The starting design is a minibinder of 64 residues directed at a ketosteroid isomerase-related protein from Actinomycetes. All structures and binding effects here are computed, not observed.

Target sequence: MTERDHGVAGPREIVERLRRGLLGEAGAVEFTEDAVYETPFALPGMARRFTGRAAIQRHLADRAAEGMRAALDIREAVATIYDTTDPEVVAFEFDLSGVRSENAAALAGTPFRFTSSIGVLRARDGQIAHWRDFPNFLGGAEAAGALPRLAALLGGQTMP

Starting binder sequence: SEEEEEILADLLIIVDILEWFYGPAGDDDDDSEAFLQIIADLMRRNPDYSDEMIERFIERYRAR

Computed backbone of the complex, before any changes:
Amino acid sequence: MTERDHGVAGPREIVERLRRGLLGEAGAVEFTEDAVYETPFALPGMARRFTGRAAIQRHLADRAAEGMRAALDIREAVATIYDTTDPEVVAFEFDLSGVRSENAAALAGTPFRFTSSIGVLRARDGQIAHWRDFPNFLGGAEAAGALPRLAALLGGQTMP
Amino acid sequence: SEEEEEILADLLIIVDILEWFYGPAGDDDDDSEAFLQIIADLMRRNPDYSDEMIERFIERYRAR
Repeated sequence: MTERDHGVAGPREIVERLRRGLLGEAGAVEFTEDAVYETPFALPGMARRFTGRAAIQRHLADRAAEGMRAALDIREAVATIYDTTDPEVVAFEFDLSGVRSENAAALAGTPFRFTSSIGVLRARDGQIAHWRDFPNFLGGAEAAGALPRLAALLGGQTMP
Repeated sequence: SEEEEEILADLLIIVDILEWFYGPAGDDDDDSEAFLQIIADLMRRNPDYSDEMIERFIERYRAR
């Protein structure tokens, strides 16, 4: 037990706040001024690293505005959190579920569930100092009903 | 056609997922061109996509 637990959120609590943010709840996490956000699995040519609070907040706000509004209505988010030997660092998984929206066409109104991402997060002074974010793109494509189209696009084949 | 409209809608869903996970076709950022180029290049290698379909995809992507 550390003295830093006196009202200063640790990495587990910060991940819980991130989870609630996926559901649209107020209670935004804060980044340290010099924070780093990374997406190491992003495709070549996409940004994989954002440095500084302002750049990260702008990026994430832009993502929220553009998001999965087309296909998925997220109703639940579950975090599975793993402690590490460094008390400032946790790894975690997010599992999302809900109902496919009208933009999922023939699948509209049906339930979905998938593991949306894995992350590794370092907290400092109740804020995110470093976050490596690993989205499950194929799982998202499947949940949105686009996996057959993606498979056809990638393979040059028609998928039933 | 109706089939072509369905294909274009599905391709935009794929782009929406990419943008949700990795960042929007942004603003002043050439990253929007990266997503566009990746998908357009895949379409060009696939005989199911005519040049007209690719141009329609590009047009709709940029109009969002």

The binder's first helix makes most of the contact. Its I14 and I17 lie against the target's helical surface between F137 and L150, and its D10 forms a salt bridge with target R149. Binder W20, F21 and Y22 reach toward target L96, F114, P135 and F41, while the second helix covers target L43, M46 and L153. Each variant is compared with the parent, the best design so far.

We begin with I to N at position 17, F to Q at 21 and Y to M at 49, a combination strongly disfavored by the calculation. No reliable pose emerges. In the parent, binder I17 and F21 both touch target F137, and Y49 meets target L153. Losing nonpolar contact may matter, but the swaps cannot be judged separately.

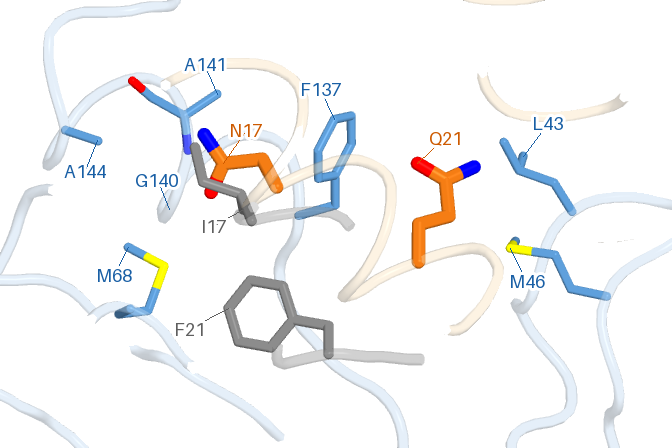
F to Q at 21 and I to N at 17, overlaid on the parent's pose near target F137 and A141, with old side chains gray, new ones orange and target residues blue. The close-ups each come from a single predicted structure, whose polar contacts are dashed; a bond that most other predictions lack is treated as absent in the text.

Next come I to L at position 14, F to K at 21 and R to E at 56. The calculation strongly disfavors them and cannot place the binder with confidence. Binder R56 had no steady contact, so suspicion falls on the reshaped side chain beside target L150 or the charge introduced near target F114.

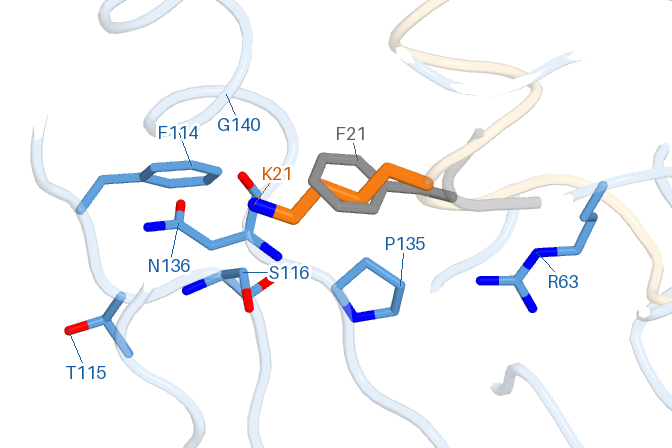
F to K at 21, overlaid on the parent's pose near target F114 and P135.

Y to F at position 22, with G to S at 26, is favored by the calculation and becomes the parent. Binder F22 keeps the tyrosine's contacts with target T39, F41, A42 and P135, though not M46, and binder L18 now reaches target L43. Shedding a hydroxyl plausibly suits this largely nonpolar pocket. S26 makes no steady contact, but could contribute through the shape of the loop.

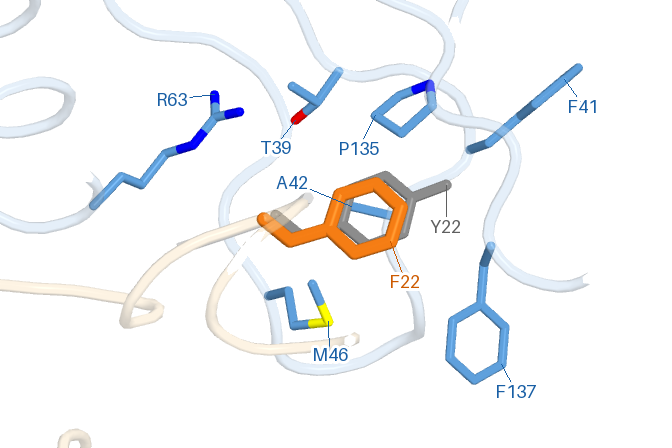
Y to F at 22, among target T39, F41, A42 and P135.

F to D at position 21, on its own, is strongly disfavored. The ring lay against target F114, P135 and F137, and with aspartate no dependable pose is found. A short, charged side chain probably pays heavily for leaving water to sit there.

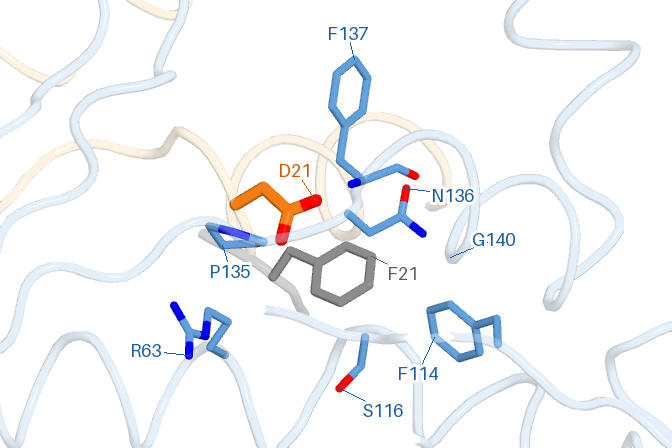
F to D at 21, near target F114, P135 and F137.

Another variant combines D to N at position 10, E to Q at 19 and P to D at 24. It is heavily disfavored by the calculation, and its placement is uncertain. The amides give up the charges behind the salt bridges to target R149 and R69, while binder D24 puts an acid where proline touched target D62. Any of these could hurt.

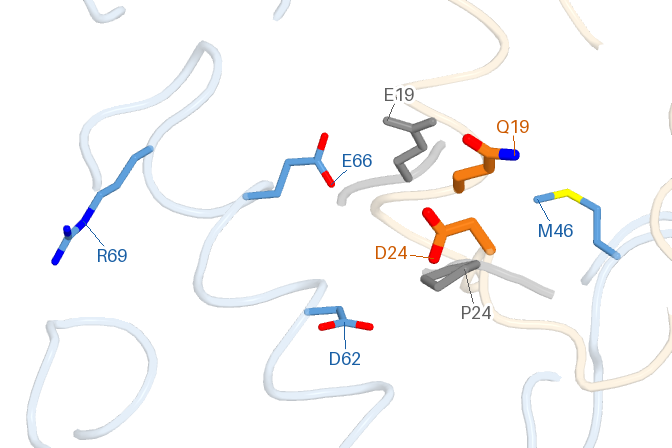
E to Q at 19 and P to D at 24, near target D62, E66 and R69.

With L to E at position 11, F to Y at 21 and R to K at 64, the variant is strongly disfavored. It has no trustworthy pose. Binder L11 rested against target R149, and R64 lay near the like-charged target R69. Tyrosine may be too long for the space F21 occupied, but this variant does not isolate it.

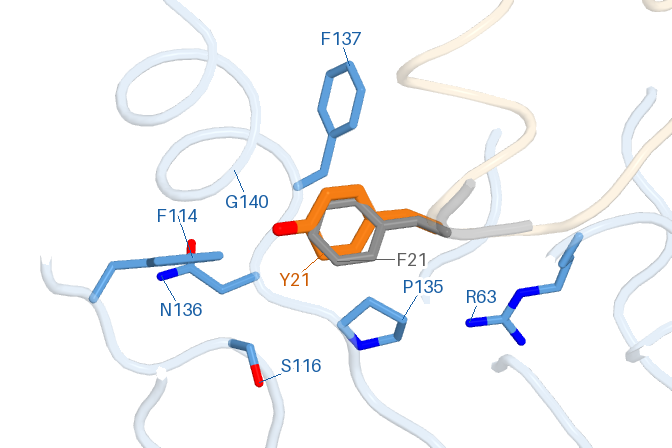
F to Y at 21, near target F114, S116 and P135.

The calculation strongly disfavors F to Q at position 22. The ring's contacts with target T39, F41, A42 and P135 give way to an unresolved pose. Since both tyrosine and phenylalanine are accommodated, this pocket seems to want an aromatic face, which a flexible amide cannot supply.

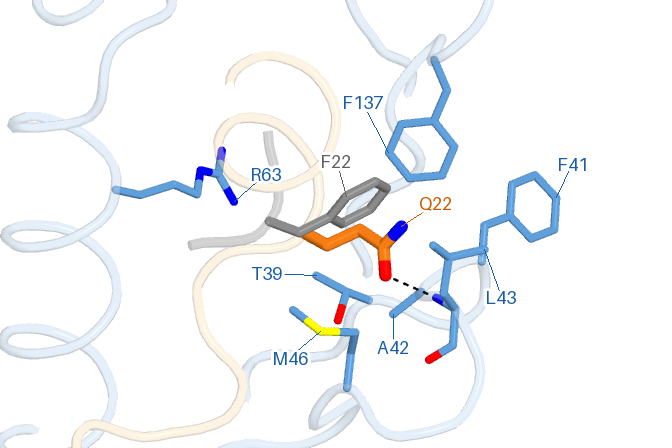
F to Q at 22, near target T39, F41 and A42.

P to H at position 47 leaves the calculation essentially indifferent, and the parent stays. Proline only grazed target G156, and histidine brushes G156 and T158. This loop position appears too peripheral for the swap to matter.

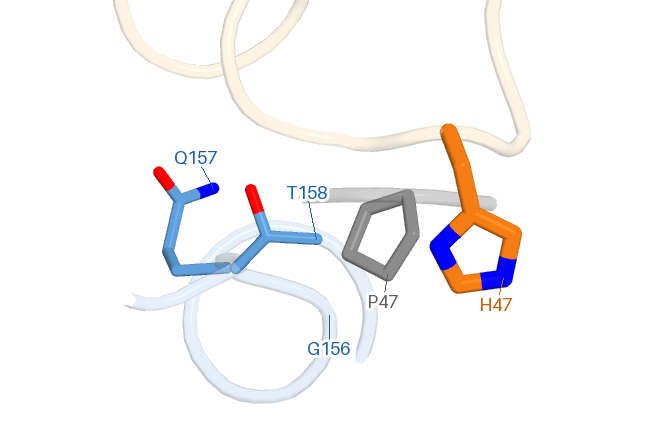
P to H at 47, beside target G156 and T158.

M to L at position 43 is strongly disfavored by the calculation. No convincing pose remains, although binder M43 only skimmed target L153. The contacts do not explain so large an effect; branched leucine might disturb the binder's own packing.

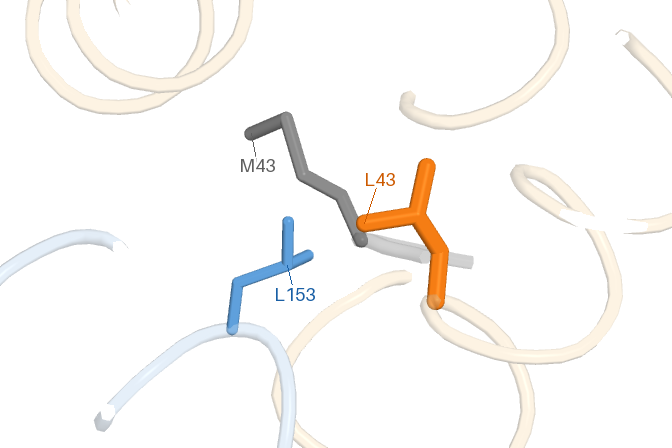
M to L at 43, beside target L153.

Now take I to R at position 14, D to Y at 27 and F to V at 35, which together are sharply disfavored. The binder finds no settled placement. Its I14 nestled among target F137, A146, R149 and L150, so arginine would bring charge into a greasy patch beside another arginine. That is a plausible cause, though the other swaps alter the loop and shrink the side chain facing target M46.

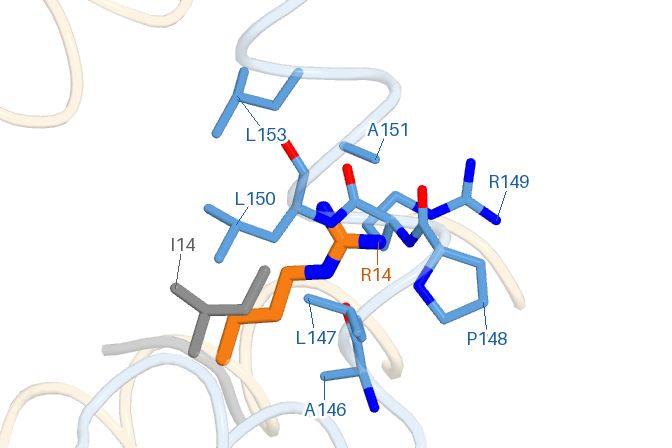
I to R at 14, overlaid on the parent's pose near target A146, R149 and L150.

D to L at position 10 is disfavored by the calculation. Leucine still touches target R149 and adds A146, and binder Y49 gains a hydrogen bond to R149, but the salt bridge is gone. The charge pair is apparently worth more than these replacements.

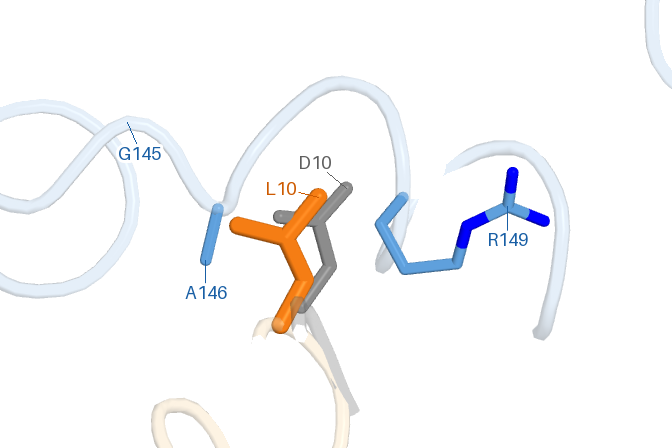
D to L at 10, beside target A146 and R149.

F to P at position 35 is strongly favored by the calculation and gives a new parent. Proline touches target M46, as phenylalanine did. The gains lie elsewhere: binder D27 forms a backbone hydrogen bond with target G45, and binder I17 and F21 reach target A144 and G140. A small, rigid residue early in the second helix may let the preceding loop settle against the target.

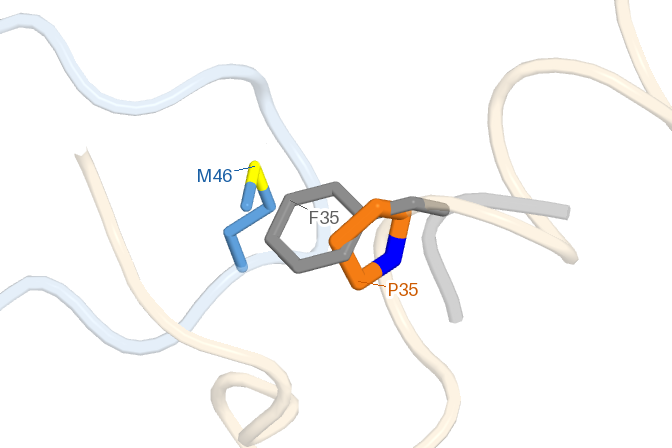
F to P at 35, beside target M46.

The set of D to G at position 10, G to R at 23 and I to V at 38 is strongly disfavored. No pose can be trusted. The swaps remove the salt bridge to target R149, add a bulky cation near target R63, and shorten the side chain covering target L43 and M46. Only the first kind of loss has been seen in isolation.

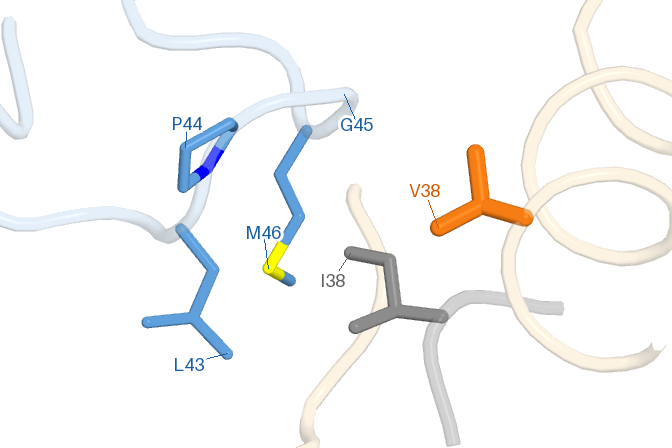
I to V at 38, overlaid on the parent's pose near target L43 and M46.

The calculation also strongly disfavors L to F at position 18 with F to M at 22. Binder F18 keeps target L43 and F137 as neighbors, but M22 loses target T39, F41 and P135. Binder I14 and I17 lose target F137, and binder A25 loses its backbone hydrogen bond to target A47. The pattern suggests an underfilled pocket at 22, crowding at 18, or both.

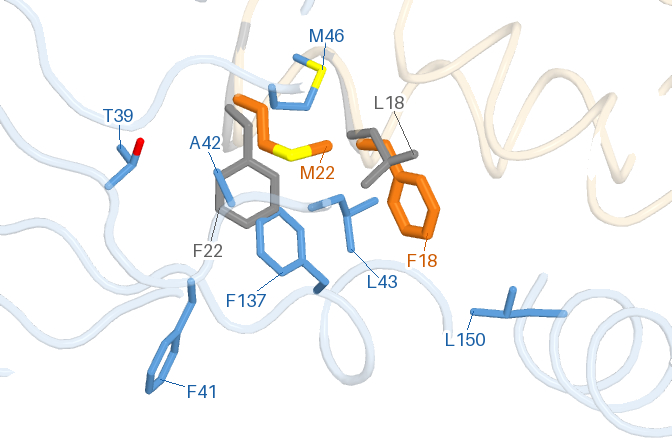
F to M at 22 and L to F at 18, near target F41, L43 and F137.

I to M at position 13, paired with A to F at 34, is disfavored by the calculation. Binder M13 extends from target A146 to A71 and A144, and F34 presses on target G45 and M46, which alanine only brushed. Meanwhile binder I17 shifts from target A144 to M68 and A141. The extra bulk may displace the first helix from a better fit.

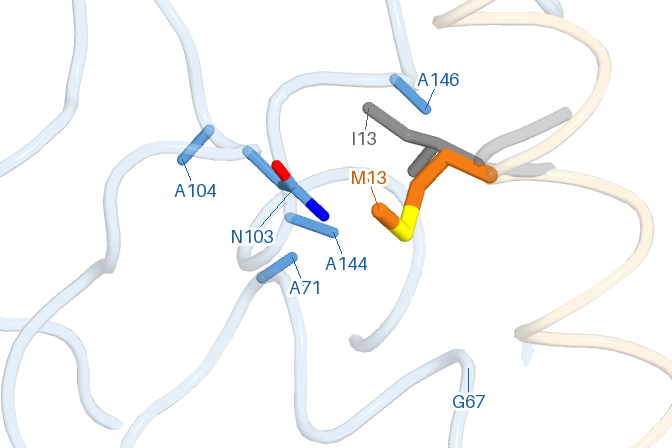
I to M at 13, near target A71, A144 and A146.

I to K at position 17 is disfavored. Lysine keeps contact with target F137 and G140, presumably through its carbon chain, but loses A144, and binder W20 loses target A70 and L96. A compact hydrophobe seems to suit this surface better than a long, charged side chain.

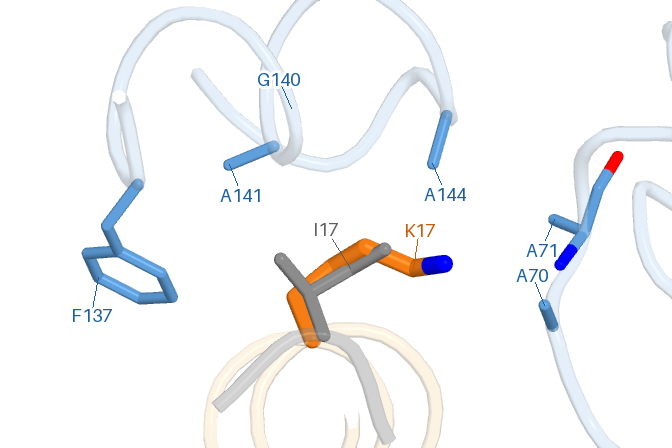
I to K at 17, near target F137, G140 and A144.

E to H at position 19, F to Q at 21 and D to E at 27 are together favored by the calculation and carried forward. Binder H19 gives up a salt bridge to target R69, but escapes the like charge of target E66, hydrogen-bonds to the backbone of target D62 and touches R63. Binder Q21 keeps its backbone hydrogen bond to target R63 and its contact with P135. It trades the ring's other contacts for a hydrogen bond to the backbone of target N136, while binder W20 picks up target F114. E27 preserves the backbone bond to target G45.

No single swap can take the credit. Still, glutamine at 21 also appeared in the first variant, so that outcome may reflect its companion swaps or the different parent. A neutral amide with a hydrogen-bond partner can apparently sit where aspartate could not.

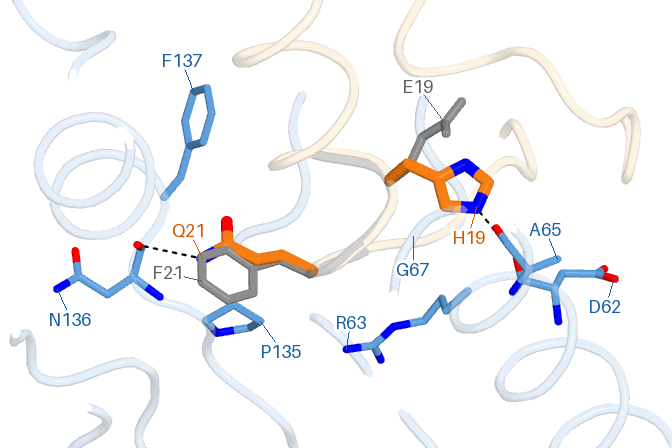
F to Q at 21 and E to H at 19, near target D62, R63, P135 and N136.

This variant is the best overall, strongly favored over the start and with a confidently predicted interface. It carries H19, Q21, F22, S26, E27 and P35.

Final binder sequence: SEEEEEILADLLIIVDILHWQFGPASEDDDDSEAPLQIIADLMRRNPDYSDEMIERFIERYRAR

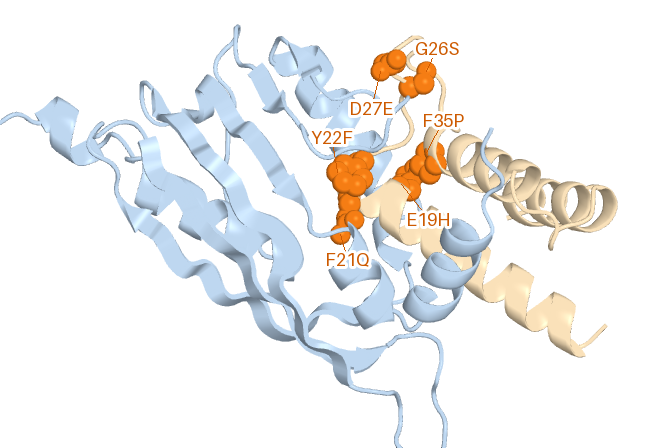
The final complex, with the target pale blue, the binder pale orange and the side chains that differ from the start as orange spheres.

For this target, the predictions favor a first helix with aliphatic side chains at binder positions 14, 17 and 18 around target F137, and an acid at 10 paired with target R149. They favor an aromatic ring at 22 against target F41 and P135. Binder W20, never swapped, lies against target L96 and F114. Position 21 accepts phenylalanine, or glutamine in the company of H19 and E27. Proline is preferred to phenylalanine at 35, with the preceding loop bonding to the backbone of target G45 and A47, and the second helix offering hydrophobes to target L43, M46 and L153.

The predictions argue against aspartate at binder position 21, lysine at 17, glutamine at 22, leucine at 43 and loss of the acid at 10. Added bulk at 13 and 34 together is also disfavored, so a larger side chain is no guarantee of better predicted binding.